# A nanobody against Synechocystis bacterial ferritin

Target, bacterial ferritin from Synechocystis sp.: MKGKPAVLAQLHKLLRGELAARDQYFIHSRMYQDWGLEKLYSRIDHEMQDETAHASLLIERILFLEETPDLSQQDPIRVGKTVPEMLQYDLDYEYEVIANLKEAMAVCEQEQDYQSRDLLLKILADTEEDHAYWLEKQLGLIEKIGLQNYLQSQMS

Starting binder, a nanobody (VHH): EVQLVESGGGVVQPGGSLRLSCAASGFSISIKTMYWYRQAAGIERELIAAIDDRGGTYYVDSVKGRFTISRDNSENTMYLQMNSLRAEDTGLYYCATVLFDRRGIARLYWGQGTLVTVSS

Backbone model:
């Protein structure tokens, strides 16, 4: 099925974003593992796997719409140096993805591509209610119990 | 007031070049994806190029390699460099972006368009 160019432009943009998020989570998860923060490692590794699944859905849709995904352009990532900074960078990026998903959904609606819109709504729900919300709670816990207690809570 | 103003259209011979500009006011393009659409006579507007806030680009096959979209955030202006123009590139060229209104509803905003005529 020949896709609408405006929708395909959005899907390519979102794919770059999901893969950048995957790589950022990949690096942060391995840093947590190296530091002995096993609970953070496990959760952020799960986030990395979720971003990979989102990217797979976007790739499948692009292919269905008869384009080849183009990864010659990549979004920058931000690797933090401390746990609070790493969590904040991850949260900031989730907010950027949320805004991009909402823009893409508006374009899908304008072009009457309801299946792409539905796909993006599912990704949006995961991004807001699972990814961003969890990160907000972690930063909130650091404020409530202090960094040293938080780090202790994230060890094996 | 949101405003998009295209300029730089004109009449050129096949193989020629033009540079289109889209000046934005009422919002900053620095955080937005910006679009160029083209409308030939009797045909619906069609996206031909897009550039996101990080410089990532998209082109339809018919213009890829001949057109270059770019942005200058300090001038709040987007550009379309058109090279190797063909008769089928004749049409009205619009810039566009998606903005959210006060109710949070996303809408596609358009300029007035600039006419490009490629005459043999």
């Amino acid at each position: 099925m020949k896709g609408k160019p405006a929708v395909l432009a959005q899907l390519h943009k979102l794919l770059r974003g999901e893969l950048a998020a995957r790589d950022q989570y990949f690096i942060h998860s391995r840093m947590y593992q190296d530091w002995g923060l096993e609970k953070l490692y496990s959760r952020i590794d799960h986030e990395m796997q979720d971003e990979t699944a989102h990217a797979s859905l976007l790739i499948e849709r692009i292919l269905f719409l008869e384009e080849t995904p183009d990864l010659s352009q990549q979004d920058p990532i931000r690797v933090g140096k401390t746990v609070p900074e790493m969590l904040q960078y991850d949260l900031d990026y989730e907010y950027e993805v949320i805004a991009n998903l909402k823009e893409a959904m508006a374009v899908c609606e304008q072009e009457q591509d309801y299946q792409s819109r539905d796909l993006l709504l599912k990704i949006l729900a995961d991004t807001e209610e699972d990814h961003a919300y969890w990160l907000e709670k972690q930063l909130g816990l650091i404020e409530k119990i202090g960094l040293q207690n938080y780090l202790q809570s994230q060890m094996s | 007031e949101v405003q998009l103003v295209e300029s730089g259209g004109g009449v050129v011979q096949p193989g020629g070049s033009l540079r289109l500009s889209c000046a934005a006011s009422g919002f900053s393009i620095s955080i937005k994806t910006m679009y160029w659409y083209r409308q030939a006579a009797g045909i619906e507007r069609e996206l031909i190029a897009a550039i996101d806030d990080r410089g990532g680009t998209y082109y339809v096959d018919s213009v890829k390699g001949r057109f270059t979209i770019s942005r200058d955030n300090s001038e709040n202006t987007m550009y379309l460099q058109m090279n190797s123009l063909r008769a089928e590139d004749t049409g009205l060229y619009y810039c566009a972006t998606v903005l959210f209104d006060r109710r949070g509803i996303a809408r596609l905003y358009w300029g007035q368009g600039t006419l490009v005529t490629v005459s043999s």

The site spans two target helices and a loop. One helix carries Pro5, Ala9, Gln10, Lys13 and Arg16, the other Lys102 and Glu103, and the loop includes Gln73 and Asp75. At the start, the binder's CDR1 bridges the helices, CDR2 meets the first helix and the loop, and CDR3 rests on the second helix.

Numbering is sequential along each chain and follows no antibody scheme, and every swap is in the binder. All structures and outcomes here come from computation, and none has been measured.

## CDR1 and CDR2 beside the first helix

The first candidate swaps alanine 50 to phenylalanine and is predicted to be harmful. The ring rests on target Ala9, which alanine only grazes, but CDR1 loses hydrogen bonds to target Lys13 and Glu103. The added bulk may push neighbouring residues off their partners.

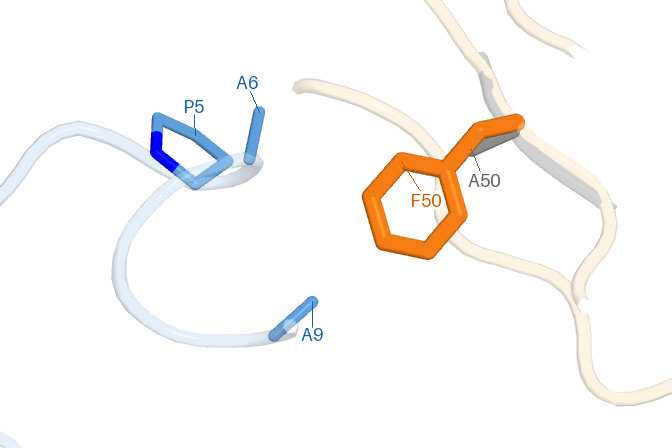
Alanine 50 to phenylalanine, overlaid with the old side chain gray, the new one orange, and target Pro5, Ala6 and Ala9 blue. In every panel, a dashed line is a polar contact in that particular model; a bond that most other predictions lack is treated as absent in the text.

Swapping glycine 56 to glutamate is expected to hurt. Glycine hardly reaches the target, whereas glutamate hydrogen bonds to target Gln73 but sits near Asp70, which probably repels it. The same two CDR1 hydrogen bonds disappear.

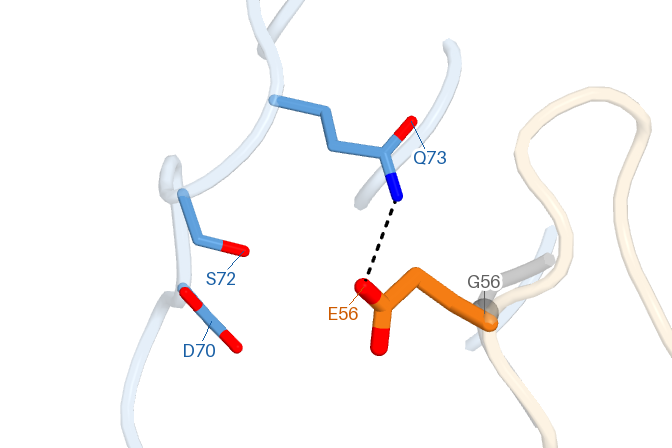
Glycine 56 to glutamate, overlaid near target Asp70, Ser72 and Gln73.

A candidate combining threonine 33 to tryptophan, tyrosine 35 to phenylalanine and aspartate 53 to tyrosine scores far below the running best, still the starting design. It removes the hydroxyls that bond to target Lys13, Gln10 and Glu103. No reliable binding geometry emerges, and no single swap can be blamed.

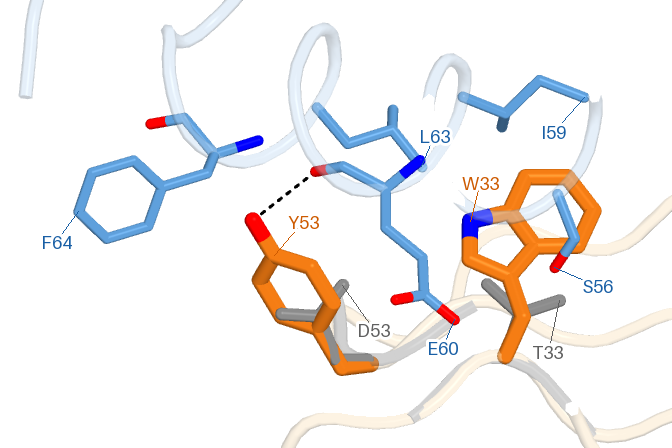
Threonine 33 to tryptophan and aspartate 53 to tyrosine, overlaid near target Ile59, Glu60 and Leu63.

Tyrosine 58 to methionine is predicted to be very harmful. The tyrosine lies across target Pro5, Leu8, Ala9 and His12 and hydrogen bonds to Glu67. With methionine the binder cannot be placed with confidence, suggesting that this flexible chain is a poor substitute on that patch.

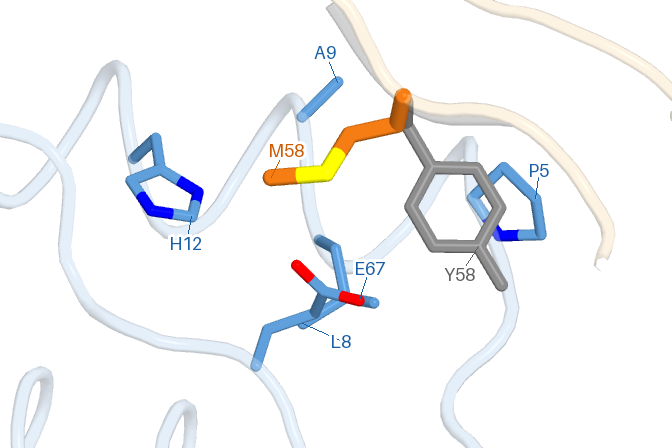
Tyrosine 58 to methionine, overlaid near target Pro5, Leu8, His12 and Glu67.

## CDR2 around Arg16 and the target loop

Glycine 56 to tyrosine is expected to enhance affinity and gives a new running best. The ring lies against target Arg16, Gln73 and Gln74, with a hydrogen bond to the Gln74 backbone. Filling this space apparently outweighs the loss of binder Thr57's hydrogen bonds to target Gln73.

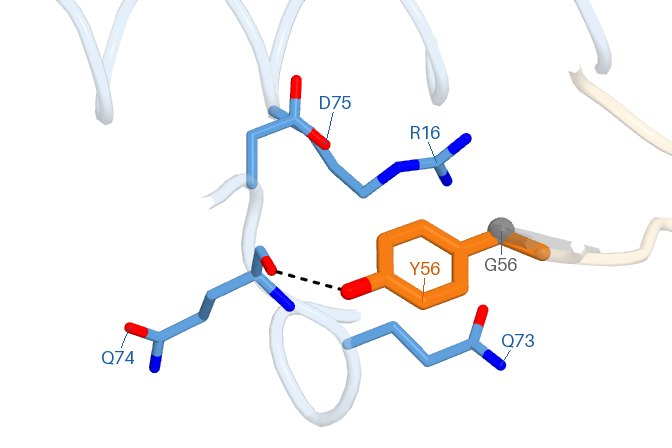
Glycine 56 to tyrosine, with target Arg16, Gln73 and Gln74.

Arginine 54 to tyrosine scores far below the running best. Both side chains touch target Asp75 and Pro76, but a salt bridge to Glu96 becomes a hydrogen bond, and binder Tyr56 loses its bond to the target backbone. These losses may matter in this particular sequence background.

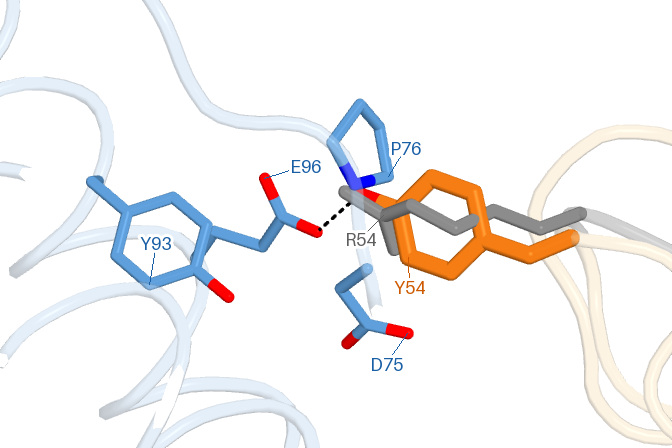
Arginine 54 to tyrosine, with target Asp75, Pro76 and Glu96.

Together, tyrosine 56 to phenylalanine, threonine 57 to alanine and leucine 108 to tyrosine are predicted to be helpful, and all are kept. Binder Phe56 preserves the ring contacts, so the hydroxyl seems dispensable, while Ala57 gives up only a marginal contact. Binder Tyr108 covers target Val107 and Gln110, as leucine does, and binder Lys32 regains a salt bridge to target Glu103. The credit cannot be divided.

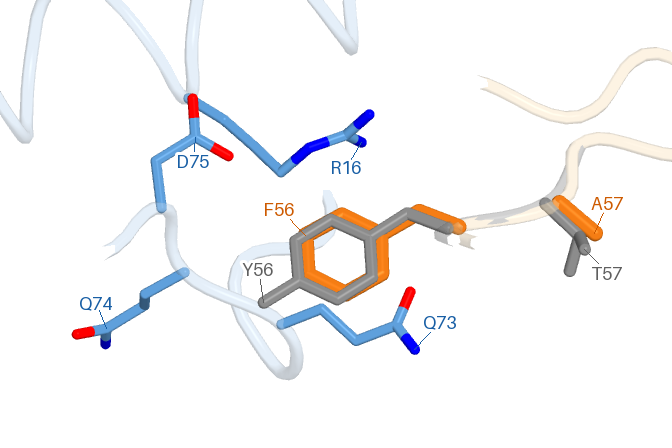
Tyrosine 56 to phenylalanine and threonine 57 to alanine, with target Arg16, Gln73 and Gln74.

Threonine 33 to asparagine, tyrosine 35 to lysine and aspartate 52 to glutamate are jointly predicted to be harmless but no help, so the running best stands. Binder Asn33 hydrogen bonds to target Lys13 and Glu103, and binder Lys35 replaces Lys32 as the salt-bridge partner of that glutamate. Position 52 loses its bridge to target Lys13, so gains and losses may cancel.

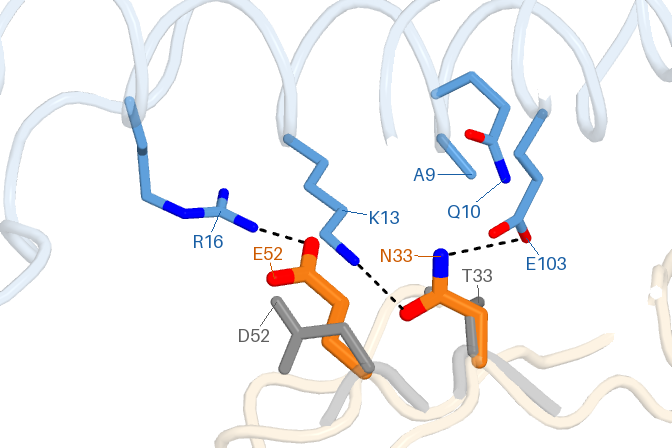
Aspartate 52 to glutamate and threonine 33 to asparagine, with target Lys13, Arg16 and Glu103.

With isoleucine 31 to threonine and arginine 54 to tyrosine, the next candidate scores slightly above the running best and replaces it. Neither residue at 31 holds a steady contact. Binder Tyr54 trades salt bridges to target Asp75 and Glu96 for a hydrogen bond to Glu96. The contacts do not explain why this tyrosine fares so differently here.

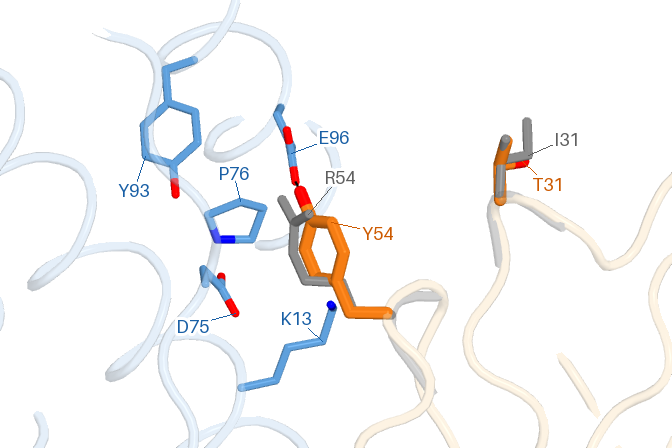
Arginine 54 to tyrosine and isoleucine 31 to threonine, with target Lys13, Asp75 and Glu96.

## The face formed by both helices

Lysine 32 to threonine, tyrosine 35 to leucine and aspartate 52 to glutamate are together expected to reduce affinity sharply. Positions 32 and 35 let go of the target, giving up a salt bridge to its Glu103 and hydrogen bonds to Gln10 and Glu103. Binder Glu52 keeps the bridge to target Arg16 but not to Lys13. Losing so much polar pairing plausibly explains the drop.

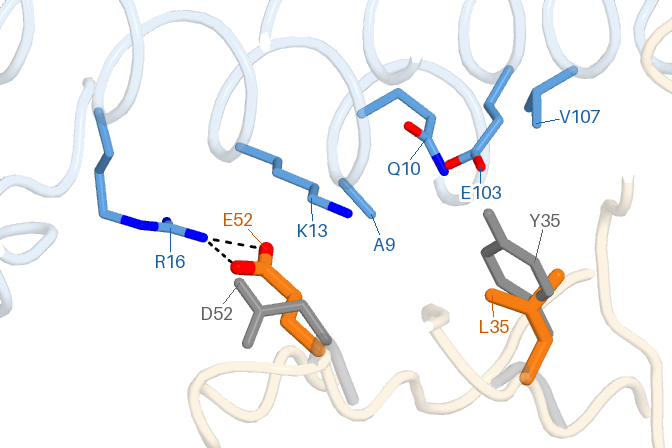
Aspartate 52 to glutamate and tyrosine 35 to leucine, with target Gln10, Lys13, Arg16 and Glu103.

A candidate with threonine 33 to isoleucine, tyrosine 54 to arginine and phenylalanine 100 to leucine is expected to help slightly and becomes the running best. Where threonine only brushes the surface, isoleucine settles against target Ala9, Gln10 and Lys13. Arginine pairs with target Asp75 and bonds to Gln73, though close to the positive Arg16. Leucine adds target Glu103 to contacts with Ala99 and Lys102. A closer nonpolar fit may contribute.

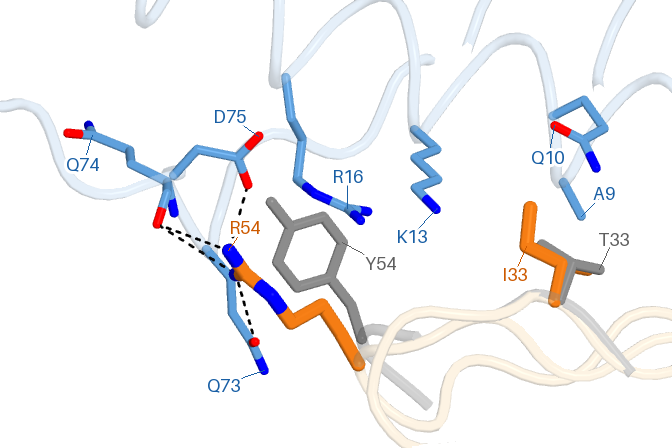
Tyrosine 54 to arginine and threonine 33 to isoleucine, overlaid near target Ala9, Lys13 and Asp75.

Combining isoleucine 33 to valine, leucine 100 to phenylalanine and tyrosine 108 to leucine is predicted to be harmful. Each new side chain covers less of the target: valine misses Ala9 and Lys13, phenylalanine misses Glu103, and leucine misses Val107. Thinner packing is the likely cost, though no swap is isolated.

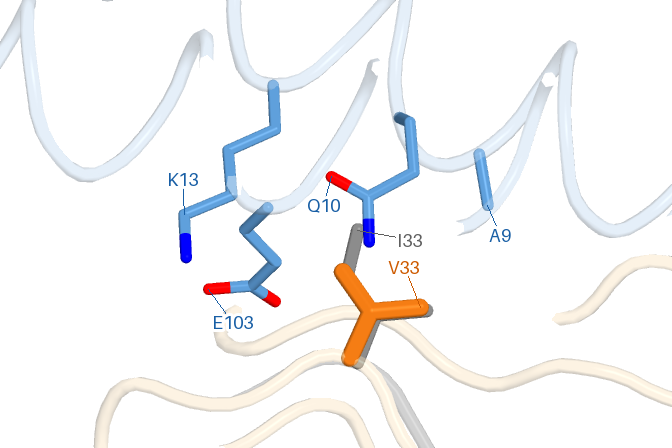
Isoleucine 33 to valine, with target Ala9, Gln10 and Lys13.

Tyrosine 35 to histidine, aspartate 53 to glutamate and tyrosine 58 to leucine together score about level with the running best and are not kept. Histidine loses the hydrogen bond to target Gln10, while glutamate preserves the salt bridge to target Arg16. Leucine still covers target Pro5, Leu8 and Ala9, so a ring at 58 appears optional in this combination.

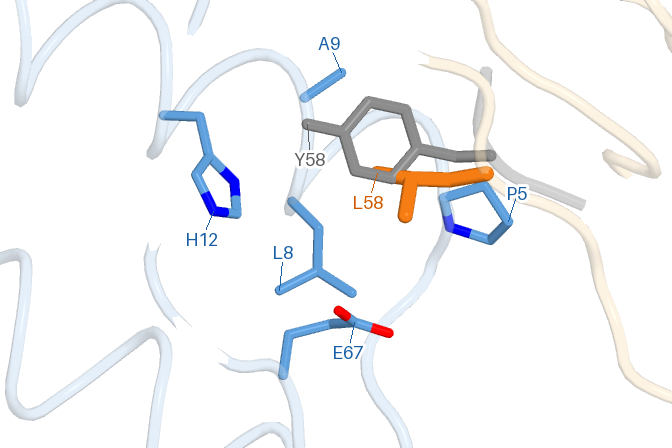
Tyrosine 58 to leucine, with target Pro5, Leu8 and Ala9.

Alanine 50 to methionine, aspartate 52 to tryptophan and alanine 106 to tyrosine are expected to hurt badly as a set. Methionine and tryptophan press on target Lys13, position 52 loses its salt bridge to target Arg16, and tyrosine touches target Lys102 as alanine does. The binder shifts, perhaps to fit the extra bulk, and its Lys32 parts from target Glu103.

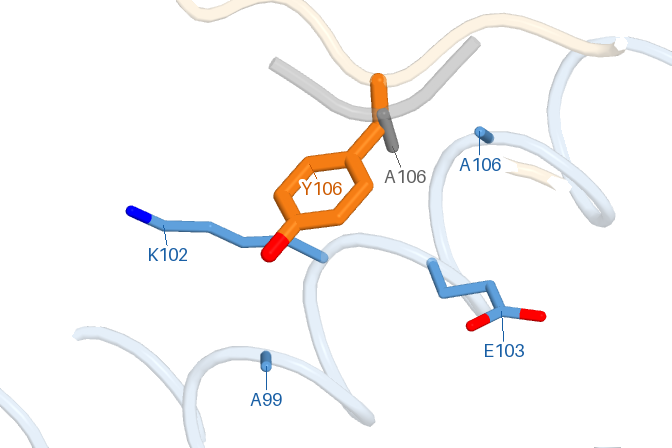
Binder alanine 106 to tyrosine, with target Ala99, Lys102 and Glu103.

## The charged CDR2 tip and the CDR3 edge

The candidate carrying lysine 32 to serine, aspartate 53 to lysine and arginine 54 to tyrosine scores slightly below the running best. Salt bridges to target Glu103, Arg16 and Asp75 vanish. The new lysine forms one with target Glu96, to which the tyrosine also hydrogen bonds, and this may soften the loss.

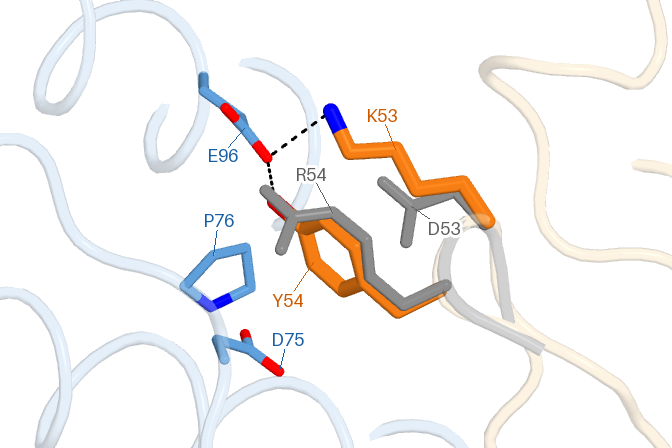
Arginine 54 to tyrosine and aspartate 53 to lysine, overlaid near target Asp75, Pro76 and Glu96.

Swapping arginine 54 to glycine, leucine 100 to glutamate and glycine 104 to glutamine is expected to reduce affinity. Glycine forfeits the salt bridge to target Asp75 and the hydrogen bond to Gln73. Glutamate retains only target Ala99, possibly because the acidic Glu103 repels it. Position 104 merely skims target Lys102 either way.

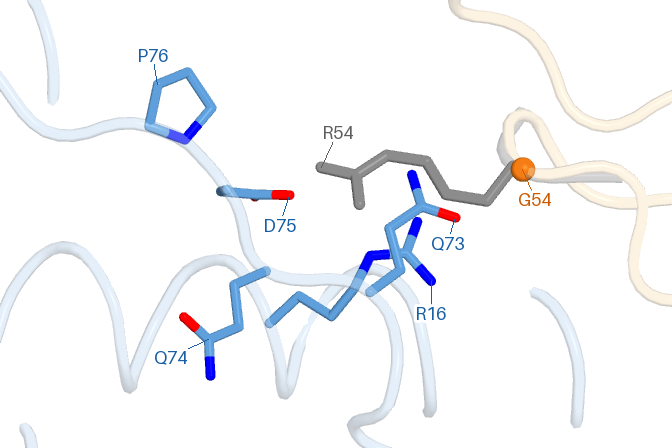
Arginine 54 to glycine, with target Arg16, Gln73 and Asp75.

Aspartate 53 to glutamine with tyrosine 108 to phenylalanine is predicted to be harmful. Glutamine stays against target Lys13 but cannot form the salt bridge to Arg16, while phenylalanine keeps the packing on target Val107 and Gln110. The lost charge is the more visible change, though the missing hydroxyl could also count.

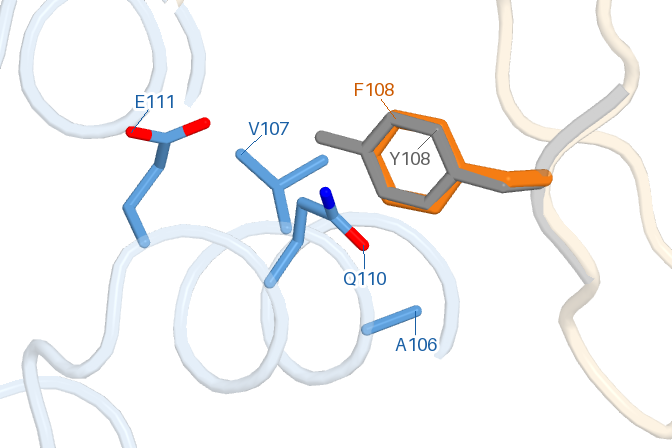
Tyrosine 108 to phenylalanine, with target Val107, Gln110 and Glu111.

## The whole interface

The best design overall is: EVQLVESGGGVVQPGGSLRLSCAASGFSISTKIMYWYRQAAGIERELIAAIDDRGFAYYVDSVKGRFTISRDNSENTMYLQMNSLRAEDTGLYYCATVLLDRRGIARYYWGQGTLVTVSS

It scores far above the start, with a confidently predicted interface, and its changed residues are Thr31, Ile33, Phe56, Ala57, Leu100 and Tyr108.

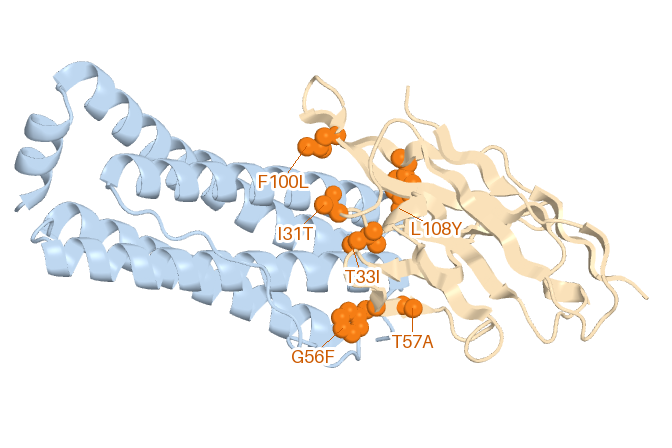
The final complex, with the target pale blue, the binder pale orange and side chains that differ from the start as orange spheres.

The predictions favor an aromatic ring at binder position 56 against the target loop, the only gain traced to a single swap. They also favor covering target Pro5, Leu8 and Ala9 with tyrosine at 58, although leucine is tolerated in one combination. Binder Ile33, Leu100 and Tyr108 extend the packing across the helices, with support only from grouped swaps, and binder Tyr35 adds a hydrogen bond to target Gln10.

Around this packing, the favored binder offers complementary charges: Lys32 for target Glu103, and acids at 52 and 53 for target Arg16. Binder Arg54 pairs with target Asp75, but its advantage over tyrosine depends on the surrounding sequence. The predictions argue against bulk at 50, glutamate at 56, methionine at 58, and combinations that put tryptophan at 33 or 52 or strip polar contacts without replacing them.